Interviewer: The target is an excinuclease ABC C subunit domain protein from Cyanobacteriota, possibly just one domain of it, and the binder is a 64-residue minibinder.

Target: MPESIQQEAQAIVDSLAFIPFQDCIALSKEFRELPMSAGIYAVKHRTLGILYIGKTRTLRDRFRSGHKALLWAFIEELKVTDIRIAFYQLDFIQWIQLSSELESLIIQAINPPYNVRIPARD

Starting binder: MSEEERREWREETEDELDELANRLEELGLEIEESGDEEYVERLTAEFDEIVREARRLMIEFQNN

Predicted complex (target, then binder):
């Protein structure tokens, strides 16, 4: 496995972790602030940090269809306004060739609490 | 239950969990937006009821 993918995964970890909460995307009905591109995303809580890491072909559509990480957050009585989405866009080549391994490396590095409770969706 | 039945149940349950997640988000956003205390009280009651249903269903989903 090339060192470059491990370095890329670490860069994504840093990006998702260090984006300030106020700069992450707030929850909304249509998620119009999320792009239609592929990417790696984090469901973040204002004070608890990253709750869930996933990947999707279409960032906006992933959240518009409902998300079990959000459901777990609500079950745990976290406020809607305390949850936001951070993301890292992947181009088509990165999505096809790298996304699964990137996701796996990022989950291993961050170890988010909800990933063990929620099986990965596509 | 058969493996096919379990697989179908899991798919249907995932869809139901996604719908519950969407409904809770909608309620939470409306609760934060509204200044009508009686309306907010009704929405909060619905929110709490759905949380109880979602918790039960999620636990069942994790056990199967």
């Amino acid at each position: 496995m090339p060192e470059s993918i491990q370095q890329e995964a670490q860069a994504i970890v840093d990006s998702l972790a260090f984006i300030p909460f106020q700069d992450c995307i707030a929850l909304s009905k249509e998620f119009r602030e999320l792009p239609m591109s592929a990417g790696i995303y984090a469901v973040k809580h204002r004070t608890l940090g990253i709750l869930y890491i996933g990947k999707t072909r279409t960032l906006r559509d992933r959240f518009r269809s409902g998300h079990k990480a959000l459901l777990w957050a609500f079950i745990e009585e976290l406020k809607v306004t305390d949850i936001r989405i951070a993301f890292y866009q992947l181009d088509f080549i990165q999505w096809i060739q790298l996304s699964s391994e990137l996701e796996s490396l990022i989950i291993q590095a961050i170890n988010p609490p909800y990933n063990v409770r929620i099986p990965a969706r596509d | 239950m058969s493996e096919e039945e379990r697989r179908e149940w899991r798919e249907e349950t995932e869809d139901e969990l996604d719908e519950l997640a969407n409904r809770l988000e909608e309620l939470g956003l409306e609760i934060e937006e509204s200044g009508d205390e009686e309306y907010v009280e009704r929405l909060t009651a619905e929110f709490d009821e759905i949380v109880r249903e979602a918790r039960r269903l999620m636990i069942e989903f994790q056990n199967n």

Where do they meet?

Designer: The binder's two helices lie against a target helix bearing K68, L71, W72, F74 and I75, flanked by loops around L27, V80 and R121. All structures and binding effects here are computed, not measured. Each mutant is compared with the parent, the best design so far.

Interviewer: What does L24H do in the binder's first helix?

Designer: Computed binding goes down. Leucine rests on target F74; histidine touches F74 and L71, but the pose shifts and binder L17 loses target L71. A polar ring probably suits this hydrophobic patch less well.

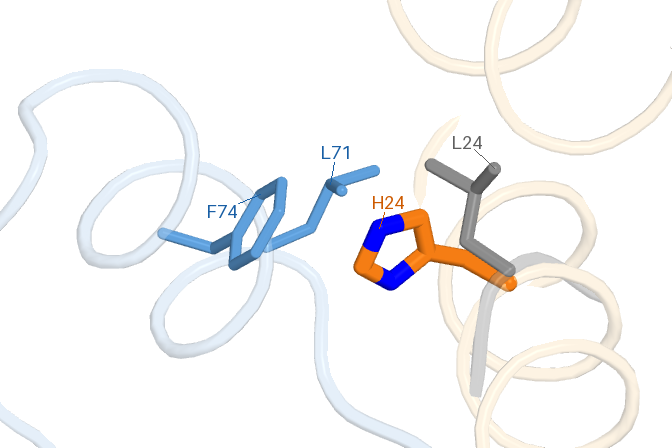
L24H near target L71 and F74, with the old binder overlaid on the new pose, the old side chain gray, the new orange and target residues blue. These views use one predicted model apiece and draw its polar contacts as dashes; the description keeps to bonds found in a majority of the models.

Interviewer: And A54G, in the second helix?

Designer: It scores far above the parent and replaces it. Alanine sits against target L71 and I75, which glycine only grazes, while binder D15 and D18 gain salt bridges to target R121 and R62, respectively. Glycine usually costs helix stability, but removing the methyl may let the binder settle better.

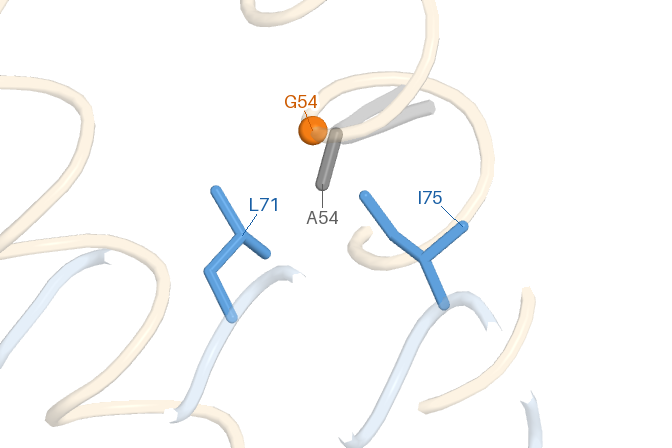
A54G beside target L71 and I75.

Interviewer: What about F61W, further along that helix?

Designer: It is predicted to be neutral, so phenylalanine stays. F61 only brushes target K68, whereas tryptophan lies against K68 and P119. Contacts elsewhere come and go, perhaps offsetting the extra packing.

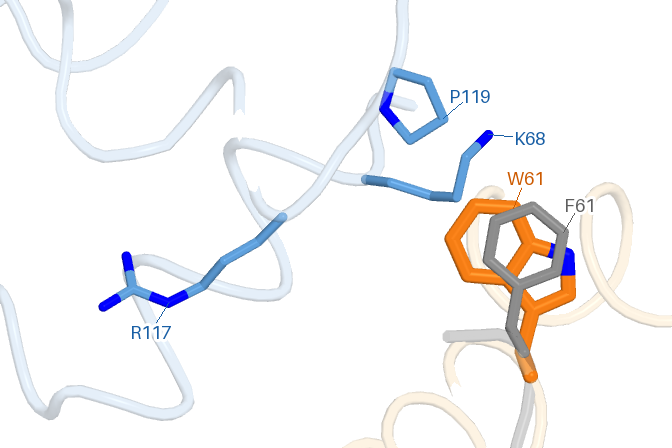
F61W with target K68, R117 and P119.

Interviewer: How does A21Q fare in the first helix?

Designer: The mutant is far less likely to bind, by the model. Alanine nestles against target L70 and L71, and with glutamine the binder cannot be placed reliably. There is probably no room for a longer, polar side chain.

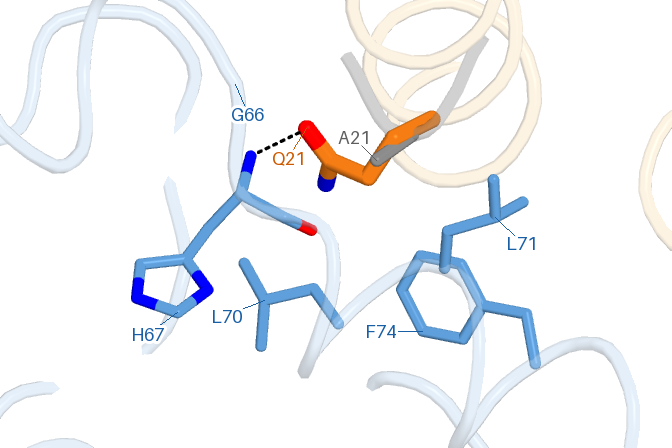
A21Q with target G66, H67, L70, L71 and F74.

Interviewer: And nearby E19L?

Designer: Computed binding holds steady. Both side chains merely skim target S65, suggesting that this position contributes little.

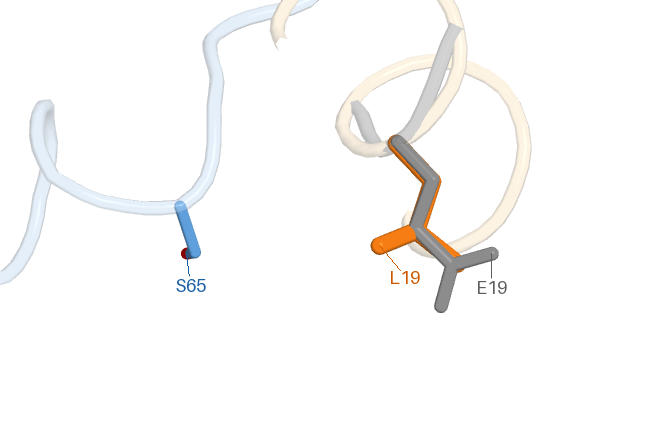
E19L beside target S65.

Interviewer: What happens with E25Y?

Designer: It is predicted to be strongly deleterious. This first-helix glutamate touches target L27, F31 and F74 and hydrogen-bonds to the S28 backbone. Tyrosine adds a bond to the target K29 backbone but loses L27. The ring may be too bulky here, despite the extra bond.

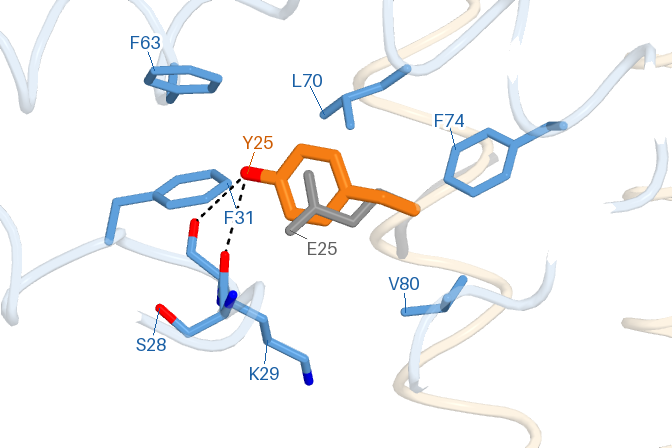
E25Y among target S28, K29, F31, F63, L70, F74 and V80.

Interviewer: Back in the second helix, what about G54I?

Designer: Computed binding drops sharply. Glycine hardly reaches target L71 and I75, and isoleucine leaves no dependable arrangement of the complex. With glycine ahead of alanine too, the likely explanation is that side-chain bulk obstructs docking here.

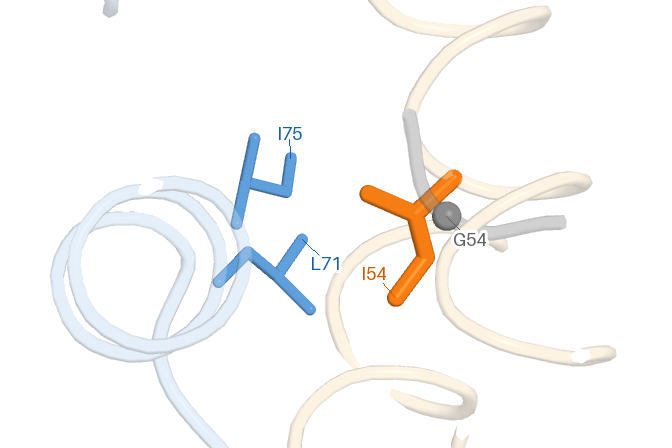
G54I with target L71 and I75.

Interviewer: And E32Y, late in the first helix?

Designer: It scores far below the parent. Both residues contact target T81, so the local contacts don't explain it. Elsewhere, binder V51 loses target I75 and binder M58 loses target K68, while binder Q62 gains target W72.

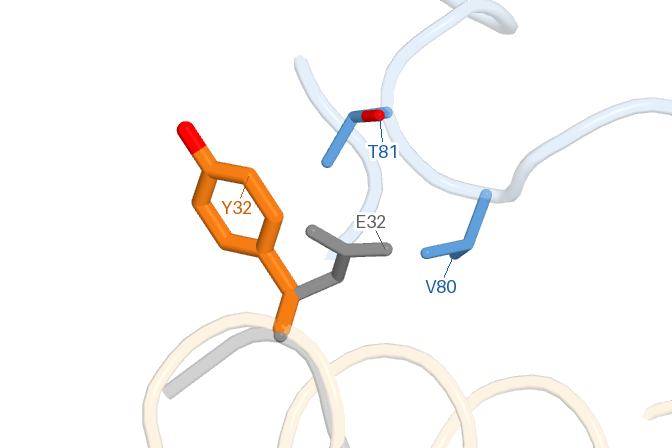
E32Y near target V80 and T81.

Interviewer: What does E30D do in that helix?

Designer: Computed binding goes up, and this mutant becomes the parent. Glutamate has no steady partner, while the shorter aspartate forms a salt bridge with target K29, which binder E26 now touches too. Engaging that lysine may help. Binder M58 again loses target K68, so that loss alone is unlikely to explain a drop.

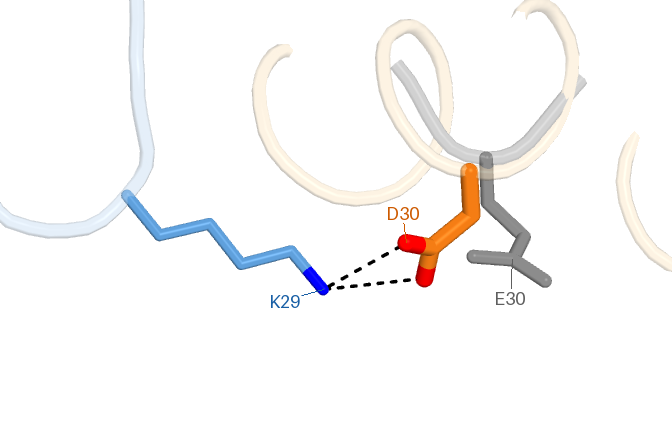
E30D beside target K29.

Interviewer: How about E25V/Q62L, one mutation in each helix?

Designer: The pair is predicted to be beneficial, and both carry forward. Valine keeps target L27 and F74 but gives up F31 and the S28 hydrogen bond. Glutamine only grazes target W72 and R117, whereas leucine rests against R117, and binder M58 picks up target K68 and I118. Better nonpolar packing is plausible, but neither mutation can be credited alone.

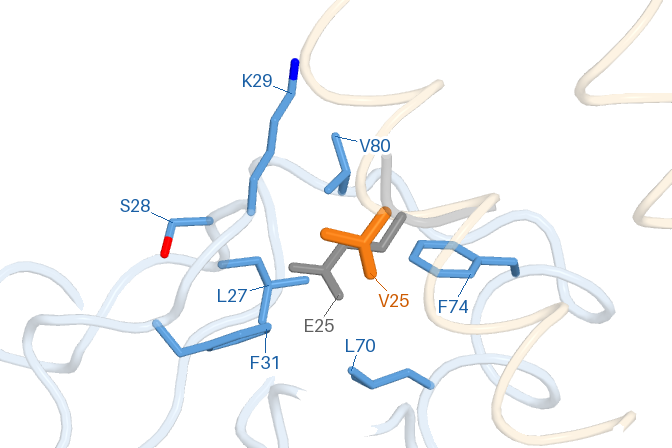
E25V among target L27, S28, K29, F31, L70, F74 and V80.

Interviewer: And V25T/D30E?

Designer: It scores about level with the parent, which stays. Threonine, branched like valine, keeps target L27 and F74, so shape may matter more than strict hydrophobicity. Glutamate loses the bridge to target K29 with no evident net cost.

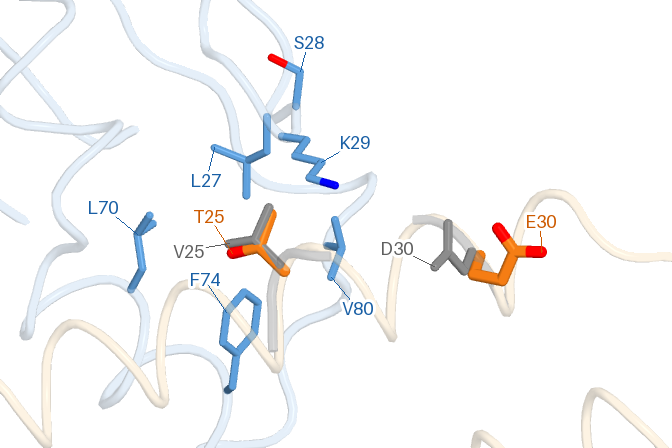
V25T/D30E with target L27, S28, K29, L70, F74 and V80.

Interviewer: What about R55Y, in the second helix?

Designer: The prediction is neutral. Arginine lies against target I75 and hydrogen-bonds to its backbone. Tyrosine keeps the packing and trades the bond for contact with target W72, apparently an even exchange.

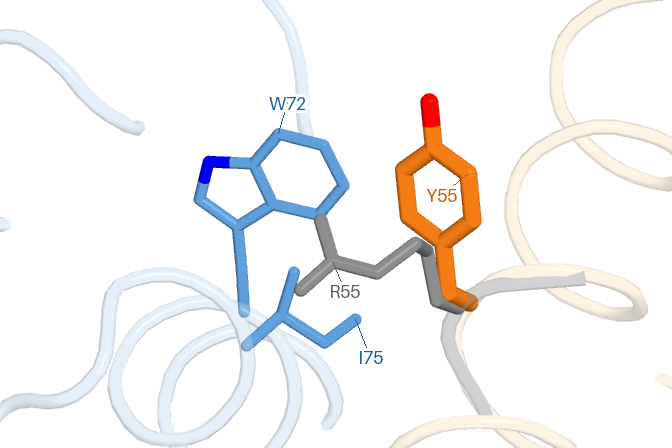
R55Y beside target W72 and I75.

Interviewer: And D30E by itself?

Designer: Computed binding is essentially unchanged, although the salt bridge to target K29 disappears. Aspartate stays, but its earlier advantage does not show in this parent, so the bridge seems dispensable here.

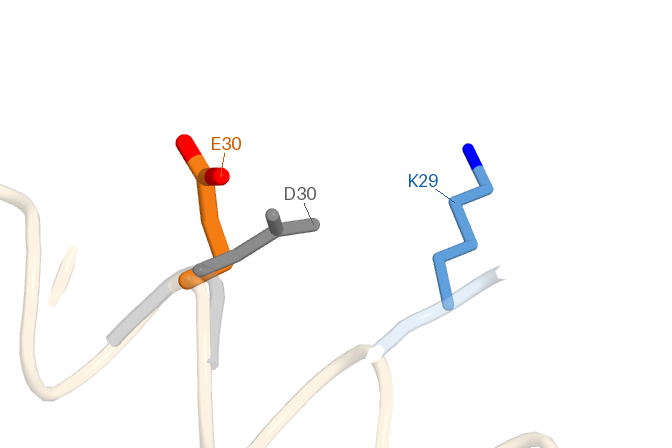
D30E beside target K29.

Interviewer: What does E26D do, one turn away?

Designer: The mutant is about as likely to bind as the parent, by the model. Either acid touches target K29, so length seems unimportant.

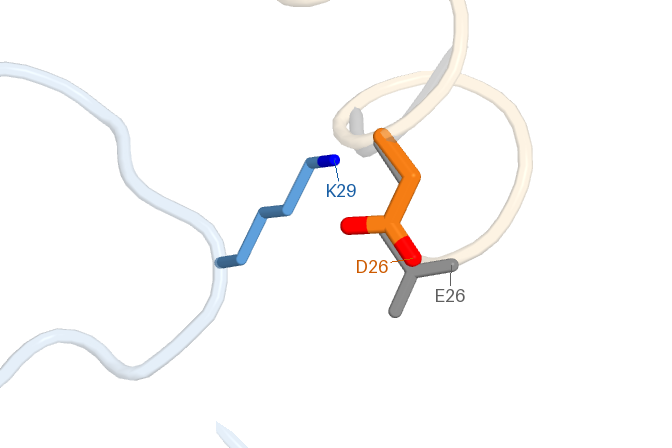
E26D beside target K29.

Interviewer: How does L17D/N22W fare in the first helix?

Designer: It scores far below the parent. Aspartate, like leucine, contacts target K68 and L71. Tryptophan, like asparagine, skims target R64 and G66, and it also brushes K29. Binder E14 loses its salt bridge to target K68 and its backbone hydrogen bond to R121. A charge against target L71 may be costly, but the two mutations aren't separated.

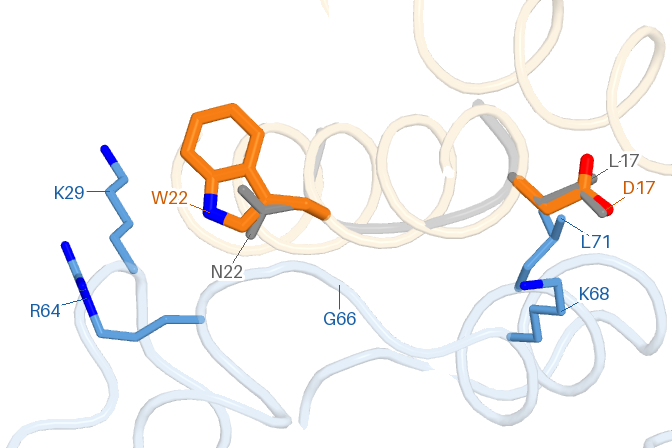
L17D/N22W with target K29, R64, G66, K68 and L71.

Interviewer: And R55M?

Designer: It is predicted to be neutral, and arginine remains. Methionine keeps the packing against target I75 without the backbone hydrogen bond. As with tyrosine, that bond appears optional.

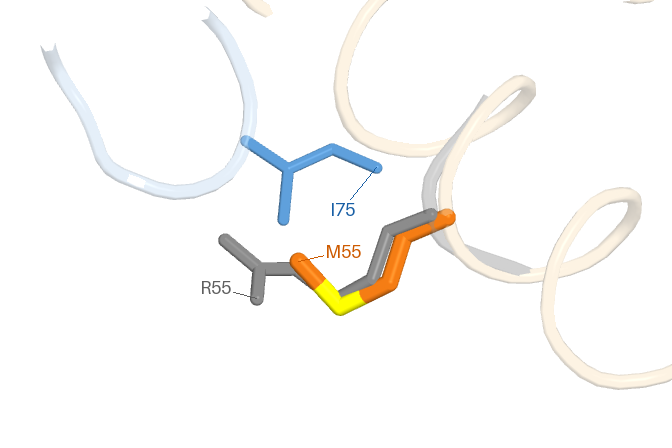
R55M beside target I75.

Interviewer: What about E14I/E32N, both in the first helix?

Designer: Computed binding goes down. Isoleucine still touches target K68 and R121 but loses glutamate's salt bridges to them, along with the backbone hydrogen bond to R121. Asparagine keeps the contact with target T81. Lost charge pairing is a plausible cause, though E32Y warns that position 32 could also contribute.

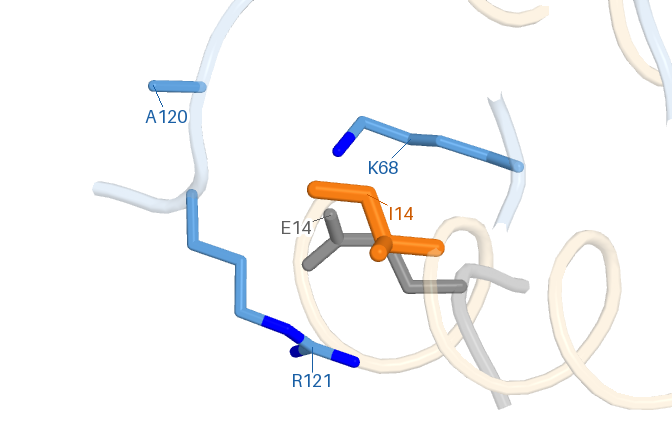
E14I with target K68, A120 and R121.

Interviewer: Which design is best overall?

Designer: The one carrying E25V/E30D/A54G/Q62L. Its computed binding is far above the start's, and its interface is predicted with confidence.

Final binder: MSEEERREWREETEDELDELANRLVELGLDIEESGDEEYVERLTAEFDEIVREGRRLMIEFLNN

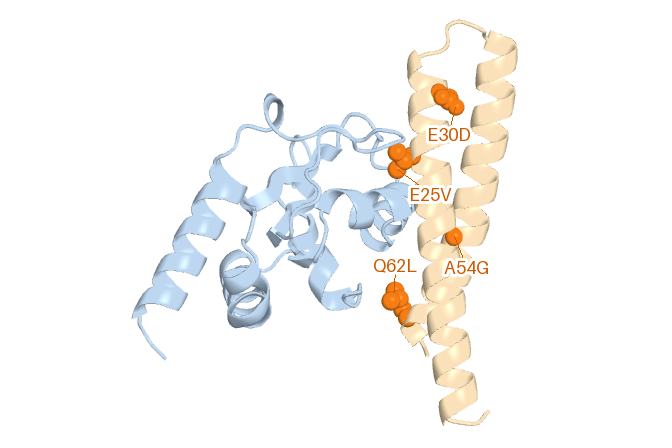
The whole final complex, target pale blue and binder pale orange, with side chains that differ from the start as orange spheres.

Interviewer: So what does this target want from a binder?

Designer: The predictions favor a close, nonpolar fit over target L71, W72, F74 and I75, supplied by binder L17, A21, L24, F47, V51 and M58. They favor very small residues facing L71, glycine at binder position 54 and alanine at 21, and a compact, branched one at 25, valine or threonine. Beside that patch, the binder's acidic E14, D15 and D18 pair with target R121, and E14 also with K68, while binder F61 and L62 cover target P119 and R117.

Binder positions 19, 26, 55 and 61 tolerate the substitutions tried, and the value of aspartate at 30 depends on the parent. The predictions argue against bulk at 21 or 54, histidine at 24 and tyrosine at 25 or 32. Less certainly, since the evidence comes from paired mutations, they also discourage a charge at 17 or losing the acid at 14.